Mutating a minibinder against a holo-[acyl-carrier-protein] synthase

The target, a holo-[acyl-carrier-protein] synthase sequence from Verrucomicrobiota: MDNLNNIPFVVGVGIDIVDVARIQKLLLNHEESFLERTFTQAEIDYCKKFTNQAQHFAARFAAKEAMVKALGTGFVGNITLKSVSVENQSDTSAPIAVLDNFATKRMNELGATKMLISLTHLKDYAQAIAILSK

The starting 74-residue minibinder: SEKAFQEMWDRIEEALQAGEKLSQEDLVKIANKVVEELIDDPKELEKMKKAIKKAGKESDTYESFIVNVFADAN

Co-folded model of the target and the binder:
């Protein structure tokens, strides 16, 4: 009985921390190119609702980095930061992971069925963790 | 510069789309070539090359590599 409960359900973990000042510099100097290449339109629309946009973009950047790390692909062309995004549940406002077809395929190849995320930010830093589970 | 930012992104994505698997060393080589071609100011070029070397050690995705280069060079 106890040995069945020791089967690992976590198959991948990613963590990332992002300096908000770095994101602010990209928004000041390269806004259009940075946003179009890194975020989905849904993520852009959400983050632009806030006066402290850089903190929210930094948190999503950290979450996207954490998700790609959990997928363990390295530098390949079919999974990008746009392949993994953060949306908010309508009822709780809780952030949830959204994966495109390529990221979903990779998750399933690892034996996982769920990508779970948690993200937070302060004035200067944003942090995220991503967990792949069976 | 904005031109170097866009060109670095374009060249790295082109290599990835051609089916290449890129190492961190490959990213550094591509990035150095871009800045050497596009940046005339020796001070700016030196700052960019230092940022490229650092980003090559710290970055887990090619997007974070590019972001780190241009955040640290400014």
């Amino acid at each position: 009985m106890d040995n069945l409960n020791n089967i690992p359900f976590v198959v991948g973990v990613g963590i990332d921390i992002v300096d908000v000042a770095r994101i602010q510099k990209l928004l000041l100097n390269h806004e259009e190119s940075f946003l179009e290449r890194t975020f989905t339109q849904a993520e852009i629309d959400y983050c632009k609702k806030f006066t402290n946009q850089a903190q929210h973009f930094a948190a999503r950047f950290a979450a996207k980095e954490a998700m790609v790390k959990a997928l363990g692909t390295g530098f390949v062309g079919n999974i990008t930061l746009k392949s993994v995004s953060v949306e908010n549940q309508s009822d709780t406002s809780a952030p949830i992971a959204v994966l495109d077809n390529f990221a979903t395929k990779r998750m399933n190849e690892l034996g996982a069925t769920k990508m779970l995320i948690s993200l937070t930010h302060l004035k200067d830093y944003a942090q995220a963790i991503a967990i792949l589970s069976k | 510069s904005e031109k170097a930012f866009q060109e670095m992104w374009d060249r790295i994505e082109e290599a990835l789309q051609a089916g290449e698997k890129l190492s961190q060393e490959d990213l550094v080589k591509i990035a150095n070539k871009v800045v050497e071609e596009l940046i005339d100011d020796p001070k700016e070029l030196e700052k960019m090359k230092k940022a490229i070397k650092k980003a090559g050690k710290e970055s887990d995705t090619y997007e974070s590599f590019i972001v780190n280069v241009f955040a640290d060079a400014n």

The site included the target's helical residues R22, K25, L26, S33, F34, R37, F61 and E65, together with loop residues H30, F75, V76 and L81. The binder met it mainly with helices 1 and 4. All structures and binding effects described here were predicted by computation, and none was measured. Each design added mutations to the incumbent, the best design so far, which at first was the starting sequence.

1. With L27R and V67A, predicted affinity was far lower. The binder's L27 in helix 2 had rested on target F75, whereas arginine found no stable partner. In helix 4, V67 had touched target L26, F34 and F61, but the smaller alanine reached only F61. Both mutations gave up hydrophobic contact, a plausible cause of the decline.

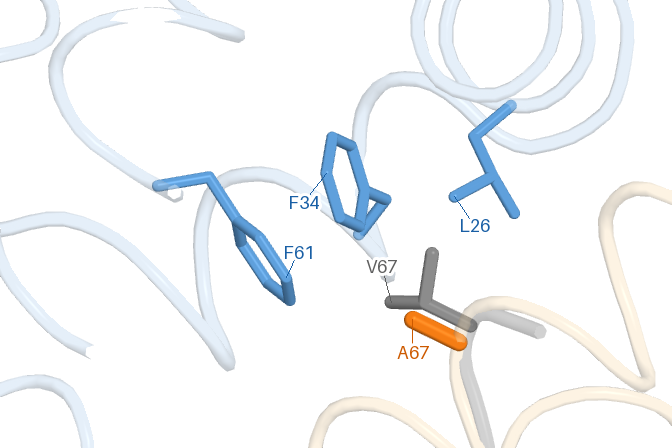
V67A beside target L26, F34 and F61, with the old side chain gray, the new one orange and target residues blue. The close-ups each come from a single predicted structure, whose polar contacts are dashed; the text counts only contacts that most of the models share.

2. The loop mutations E20V and D60G made the modelled interface deteriorate. The binder's E20 had only grazed target F75, and valine made no lasting contact. Binder D60 had formed a salt bridge with target K69 while lying near the like-charged target D16. Glycine removed both the attraction and the repulsion, and the attraction may have mattered more.

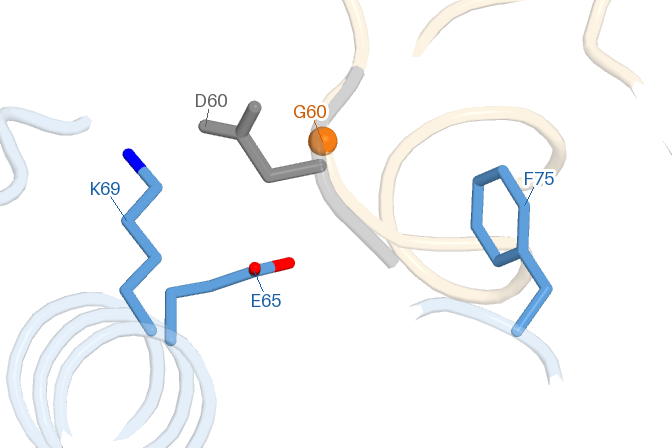
D60G with target E65, K69 and F75.

3. S1P and E2T lowered predicted affinity. At the binder's N-terminus, serine and proline alike merely brushed target H30. E2, in helix 1, had hydrogen-bonded to target H30 and S33, and the shorter threonine kept neither bond, making this the likelier source of the loss.

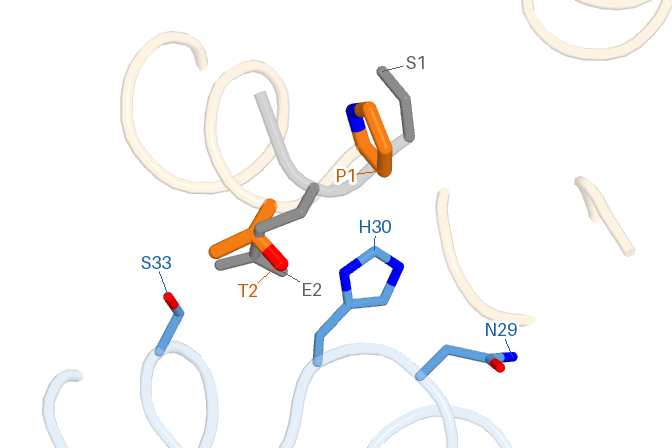
S1P and E2T with target N29, H30 and S33.

4. After E2L and T61K, the modelled interface deteriorated sharply. Leucine could not replace the hydrogen bonds of binder E2. The binder's loop residue T61 gave up its hydrogen bond to target E65, while the lysine lay against target V68 and F75 and bonded to the backbone of target G74 and I79. These new contacts evidently did not make up for what the pair disturbed.

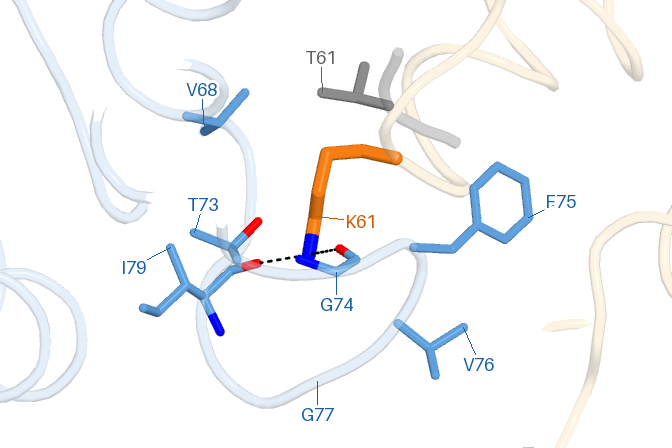
T61K with target V68, F75 and the neighboring G74 and I79.

5. E13H with V67A gave much lower predicted affinity, and no reliable bound structure emerged. In the incumbent, E13 of helix 1 had formed a salt bridge with target R37, which a mostly neutral histidine would not be expected to preserve. V67A again shrank the side chain facing target L26, F34 and F61, though neither design tested it alone.

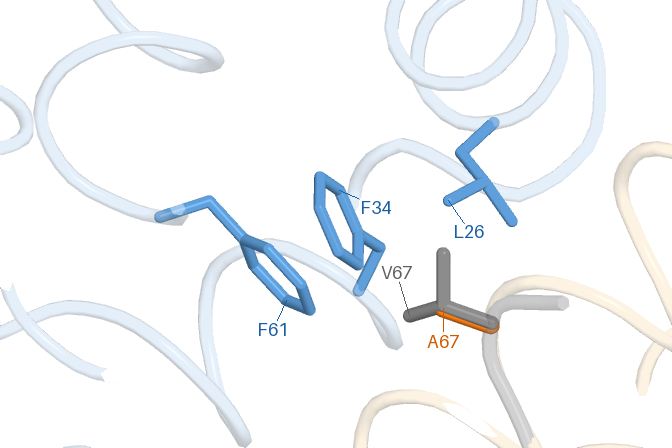
V67A with target L26, F34 and F61.

6. The modelled interface deteriorated greatly with K21R and E63K. The binder's loop residue K21 had only a glancing contact with target F75, and arginine held none. In helix 4, lysine still lay against target L81 but lacked the hydrogen bond that E63 had made to its backbone. A positive charge may have been poorly suited to this largely nonpolar spot.

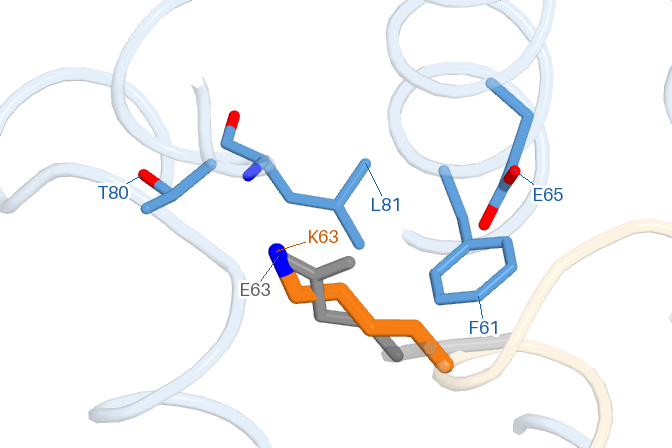
E63K with target F61, E65, T80 and L81.

7. E63P and S64R, both in helix 4, gave higher predicted affinity. Proline also gave up the backbone hydrogen bond, but it nestled against target F61 and F75 as well as L81. Its compact nonpolar ring probably suited these neighbors, and proline is often tolerated at the start of a helix. Binder S64 had touched target F61, whereas arginine formed a salt bridge with target D16 and bonded to the backbone of target I17, while approaching the like-charged target K69. This design became the incumbent.

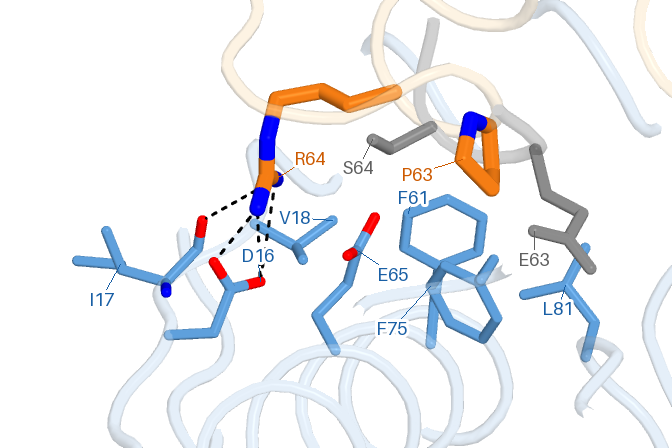
E63P and S64R with target D16, I17, F61, F75 and L81.

8. With L16V and R64S, the modelled interface improved. In helix 1, L16 had only skimmed target F75 and G77, whereas V16 made a backbone-to-backbone hydrogen bond with G77. The restored binder S64 hydrogen-bonded to target E65, giving up the arginine's bonds but also its repulsion from target K69. The arginine was therefore unnecessary in this setting, though the credit could not be divided between the two mutations. The new incumbent carried L16V and E63P.

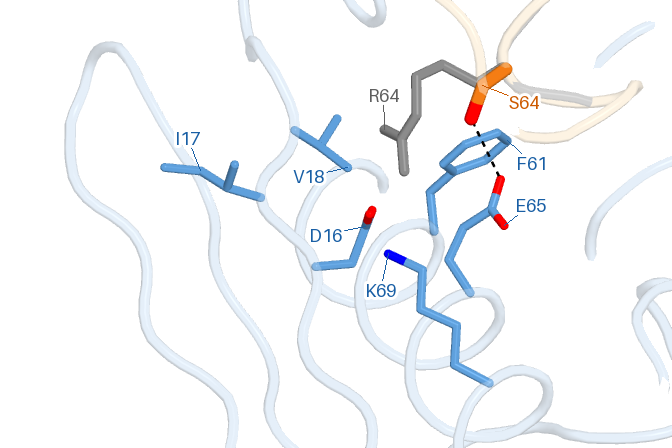
R64S with target D16, I17, E65 and K69.

9. Predicted affinity was far lower for F5S with N68F, which could not be placed on the target with confidence. The binder's F5, in helix 1, had covered target L26, H30, S33 and F34, a surface too broad for serine. N68, in helix 4, had hydrogen-bonded to target R22, which a phenylalanine side chain cannot do in the same way. Either loss might have undermined the complex.

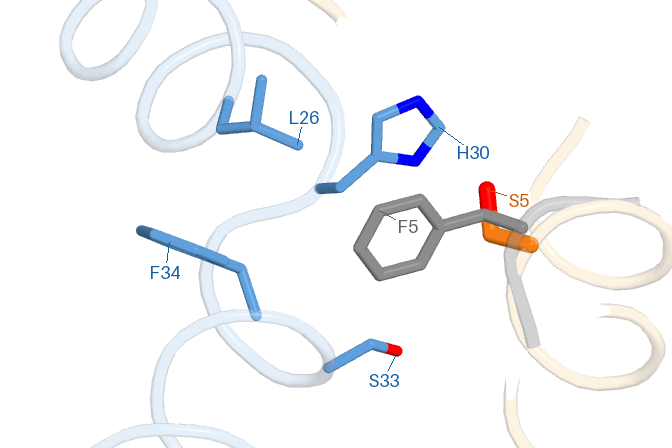
F5S, laid onto the incumbent's pose, with target L26, H30, S33 and F34.

10. P63L and F70Y, both in helix 4, caused the modelled interface to deteriorate. Leucine kept target F61 and L81 but exchanged F75 for T38. Tyrosine extended the contact of binder F70 with target H30 to K25, L26 and N29, and hydrogen-bonded to N29 and H30. Meanwhile, binder E58 lost a salt bridge to target R22, and N68 no longer rested against that arginine. The local gains may have come at the expense of the wider fit.

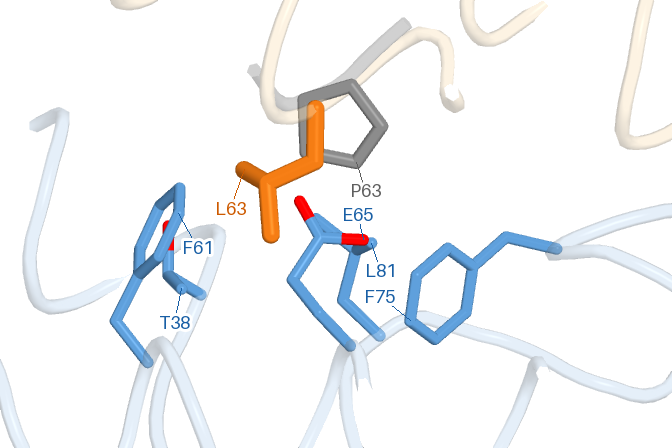
P63L with target T38, F61, F75 and L81.

11. V16L and N74R brought lower predicted affinity. Leucine kept the backbone bond to target G77, so that bond did not require valine. At the binder's C-terminus, both asparagine and arginine barely reached the target. The salt bridge from binder E13 to target R37 disappeared, but the contacts at the mutated positions did not explain the result.

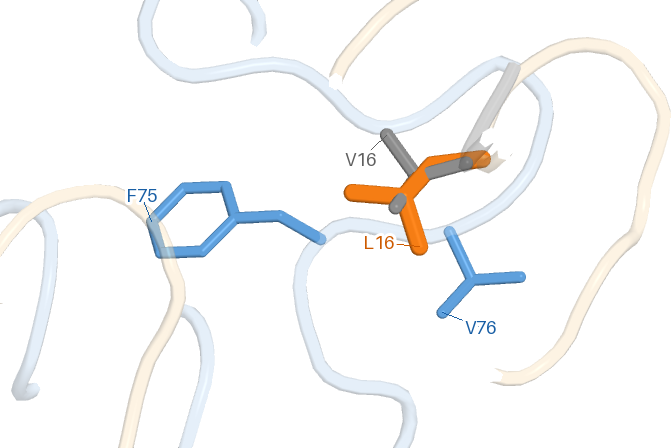
V16L with target F75 and V76.

12. Under E2P and A71R, the modelled interface deteriorated severely, leaving no trustworthy pose. Proline lacked the carboxylate with which binder E2 had bonded to target H30 and S33. A71, in helix 4, had sat against target R22 and K25, where a long, positive arginine would probably be both crowded and repelled.

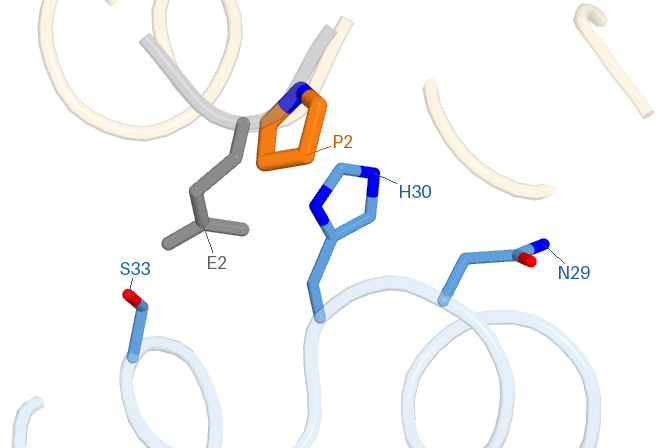
E2P, laid onto the incumbent's pose, with target N29, H30 and S33.

13. E2N and A71Q also left predicted affinity much lower. Asparagine kept the hydrogen bond to target H30 but not the one to S33. Glutamine still touched target R22 and K25, but the backbone bond that A71 had made with K25 was gone, as was the contact of binder V67 with target F34. Even a neutral side chain larger than alanine may have displaced helix 4.

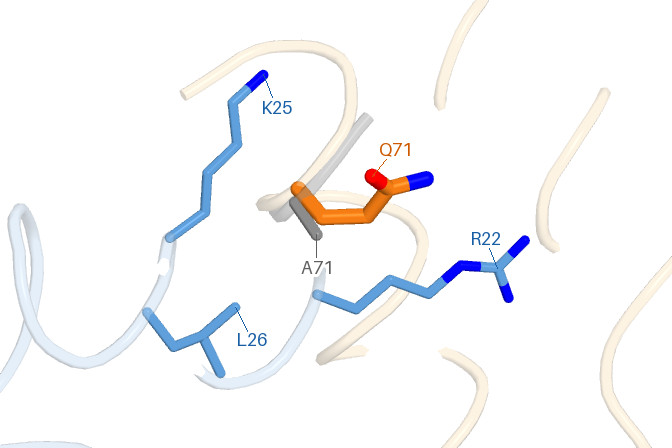
A71Q with target R22, K25 and L26.

14. The modelled interface deteriorated with E2M and D10R, both in helix 1. Methionine only brushed target H30 and S33, where glutamate had made hydrogen bonds. The charge reversal at binder position 10 removed a salt bridge to target R37, and the two arginines scarcely met. Each mutation thus surrendered a polar interaction.

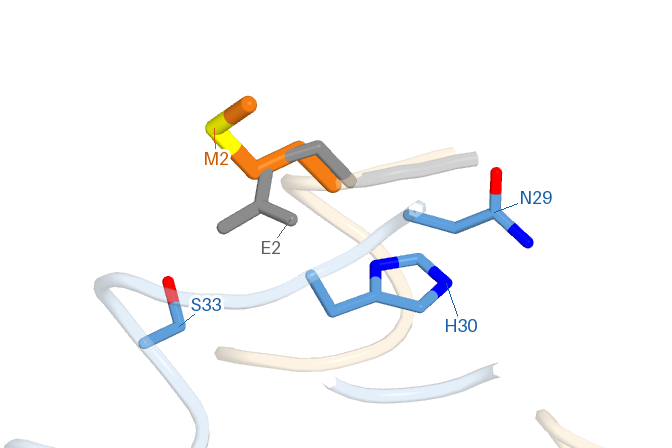
E2M with target N29, H30 and S33.

15. For W9D with S64N, predicted affinity was far lower. Asparagine preserved the hydrogen bond from binder position 64 to target E65. In helix 1, W9 had lain against target R37, and aspartate kept contact and added a salt bridge. However, binder E13 lost its own bridge to R37, and E2 its bond to target H30. The broad tryptophan ring may have supported this arrangement better than another acid could.

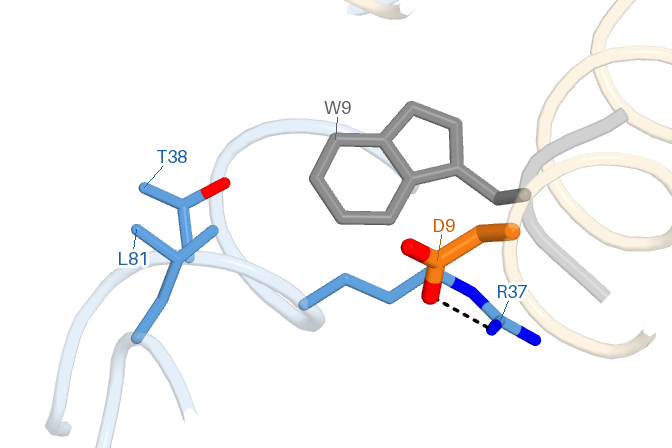
W9D with target R37, T38 and L81.

16. F5Q and E13Y, both in helix 1, made the modelled interface deteriorate greatly. Glutamine hydrogen-bonded to target H30, while binder E2 lost its bond to that residue, and it missed target L26 and F34, which F5 had covered. Tyrosine rested on target T80 in place of the salt bridge from E13 to target R37. The new contacts were apparently poor substitutes for the old.

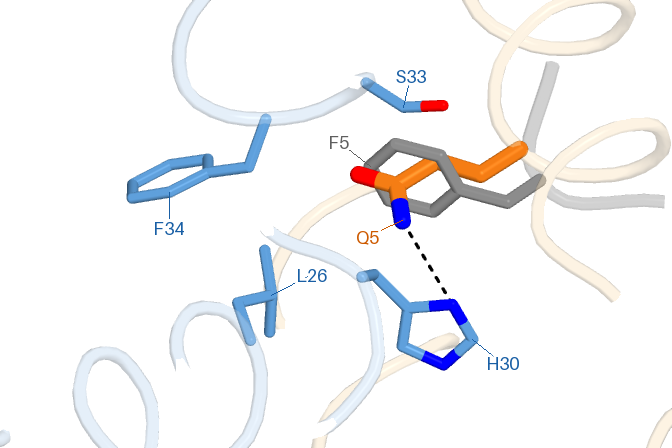
F5Q with target L26, H30, S33 and F34.

Design 8 was the best overall, with higher predicted affinity than the start and a confidently modelled interface. It differed from the starting sequence only by L16V and E63P.

Its sequence: SEKAFQEMWDRIEEAVQAGEKLSQEDLVKIANKVVEELIDDPKELEKMKKAIKKAGKESDTYPSFIVNVFADAN

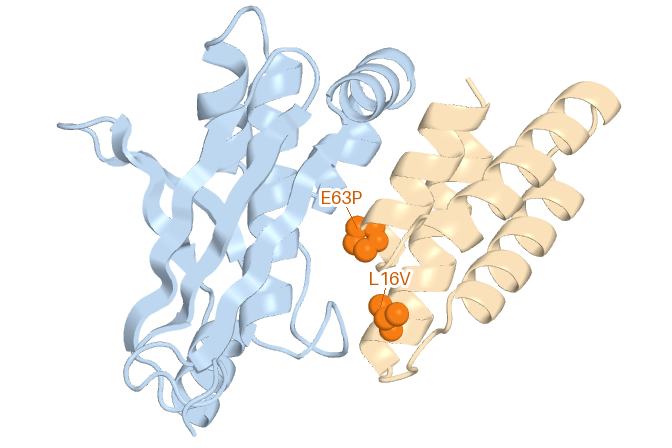
The final complex, with the target pale blue, the binder pale orange and the side chains that differ from the start shown as orange spheres.

Because mutations came in pairs, the preferences of individual positions remained inferences. The predictions favored a nonpolar center, with an aromatic binder F5 on target L26 and F34, V67 against target L26, F34 and F61, and a compact P63 among target F61, F75 and L81. Around it they favored matched polar partners. Binder E2 bonded to target H30 and S33, while D10 and E13 paired with target R37 beside the ring of W9. Binder E58, N68 and D72 engaged target R22, and the small hydroxyl side chains of T61 and S64 served target E65. Binder V16 lay by the backbone of target G77, and a small A71 fitted against target R22 and K25.

The predictions disfavored designs that shrank the nonpolar side chains or made them polar, replaced binder E2, removed the acids facing target R37, or enlarged binder position 71. A new hydrogen bond or salt bridge was no guarantee of higher predicted affinity, especially when established contacts were lost with it.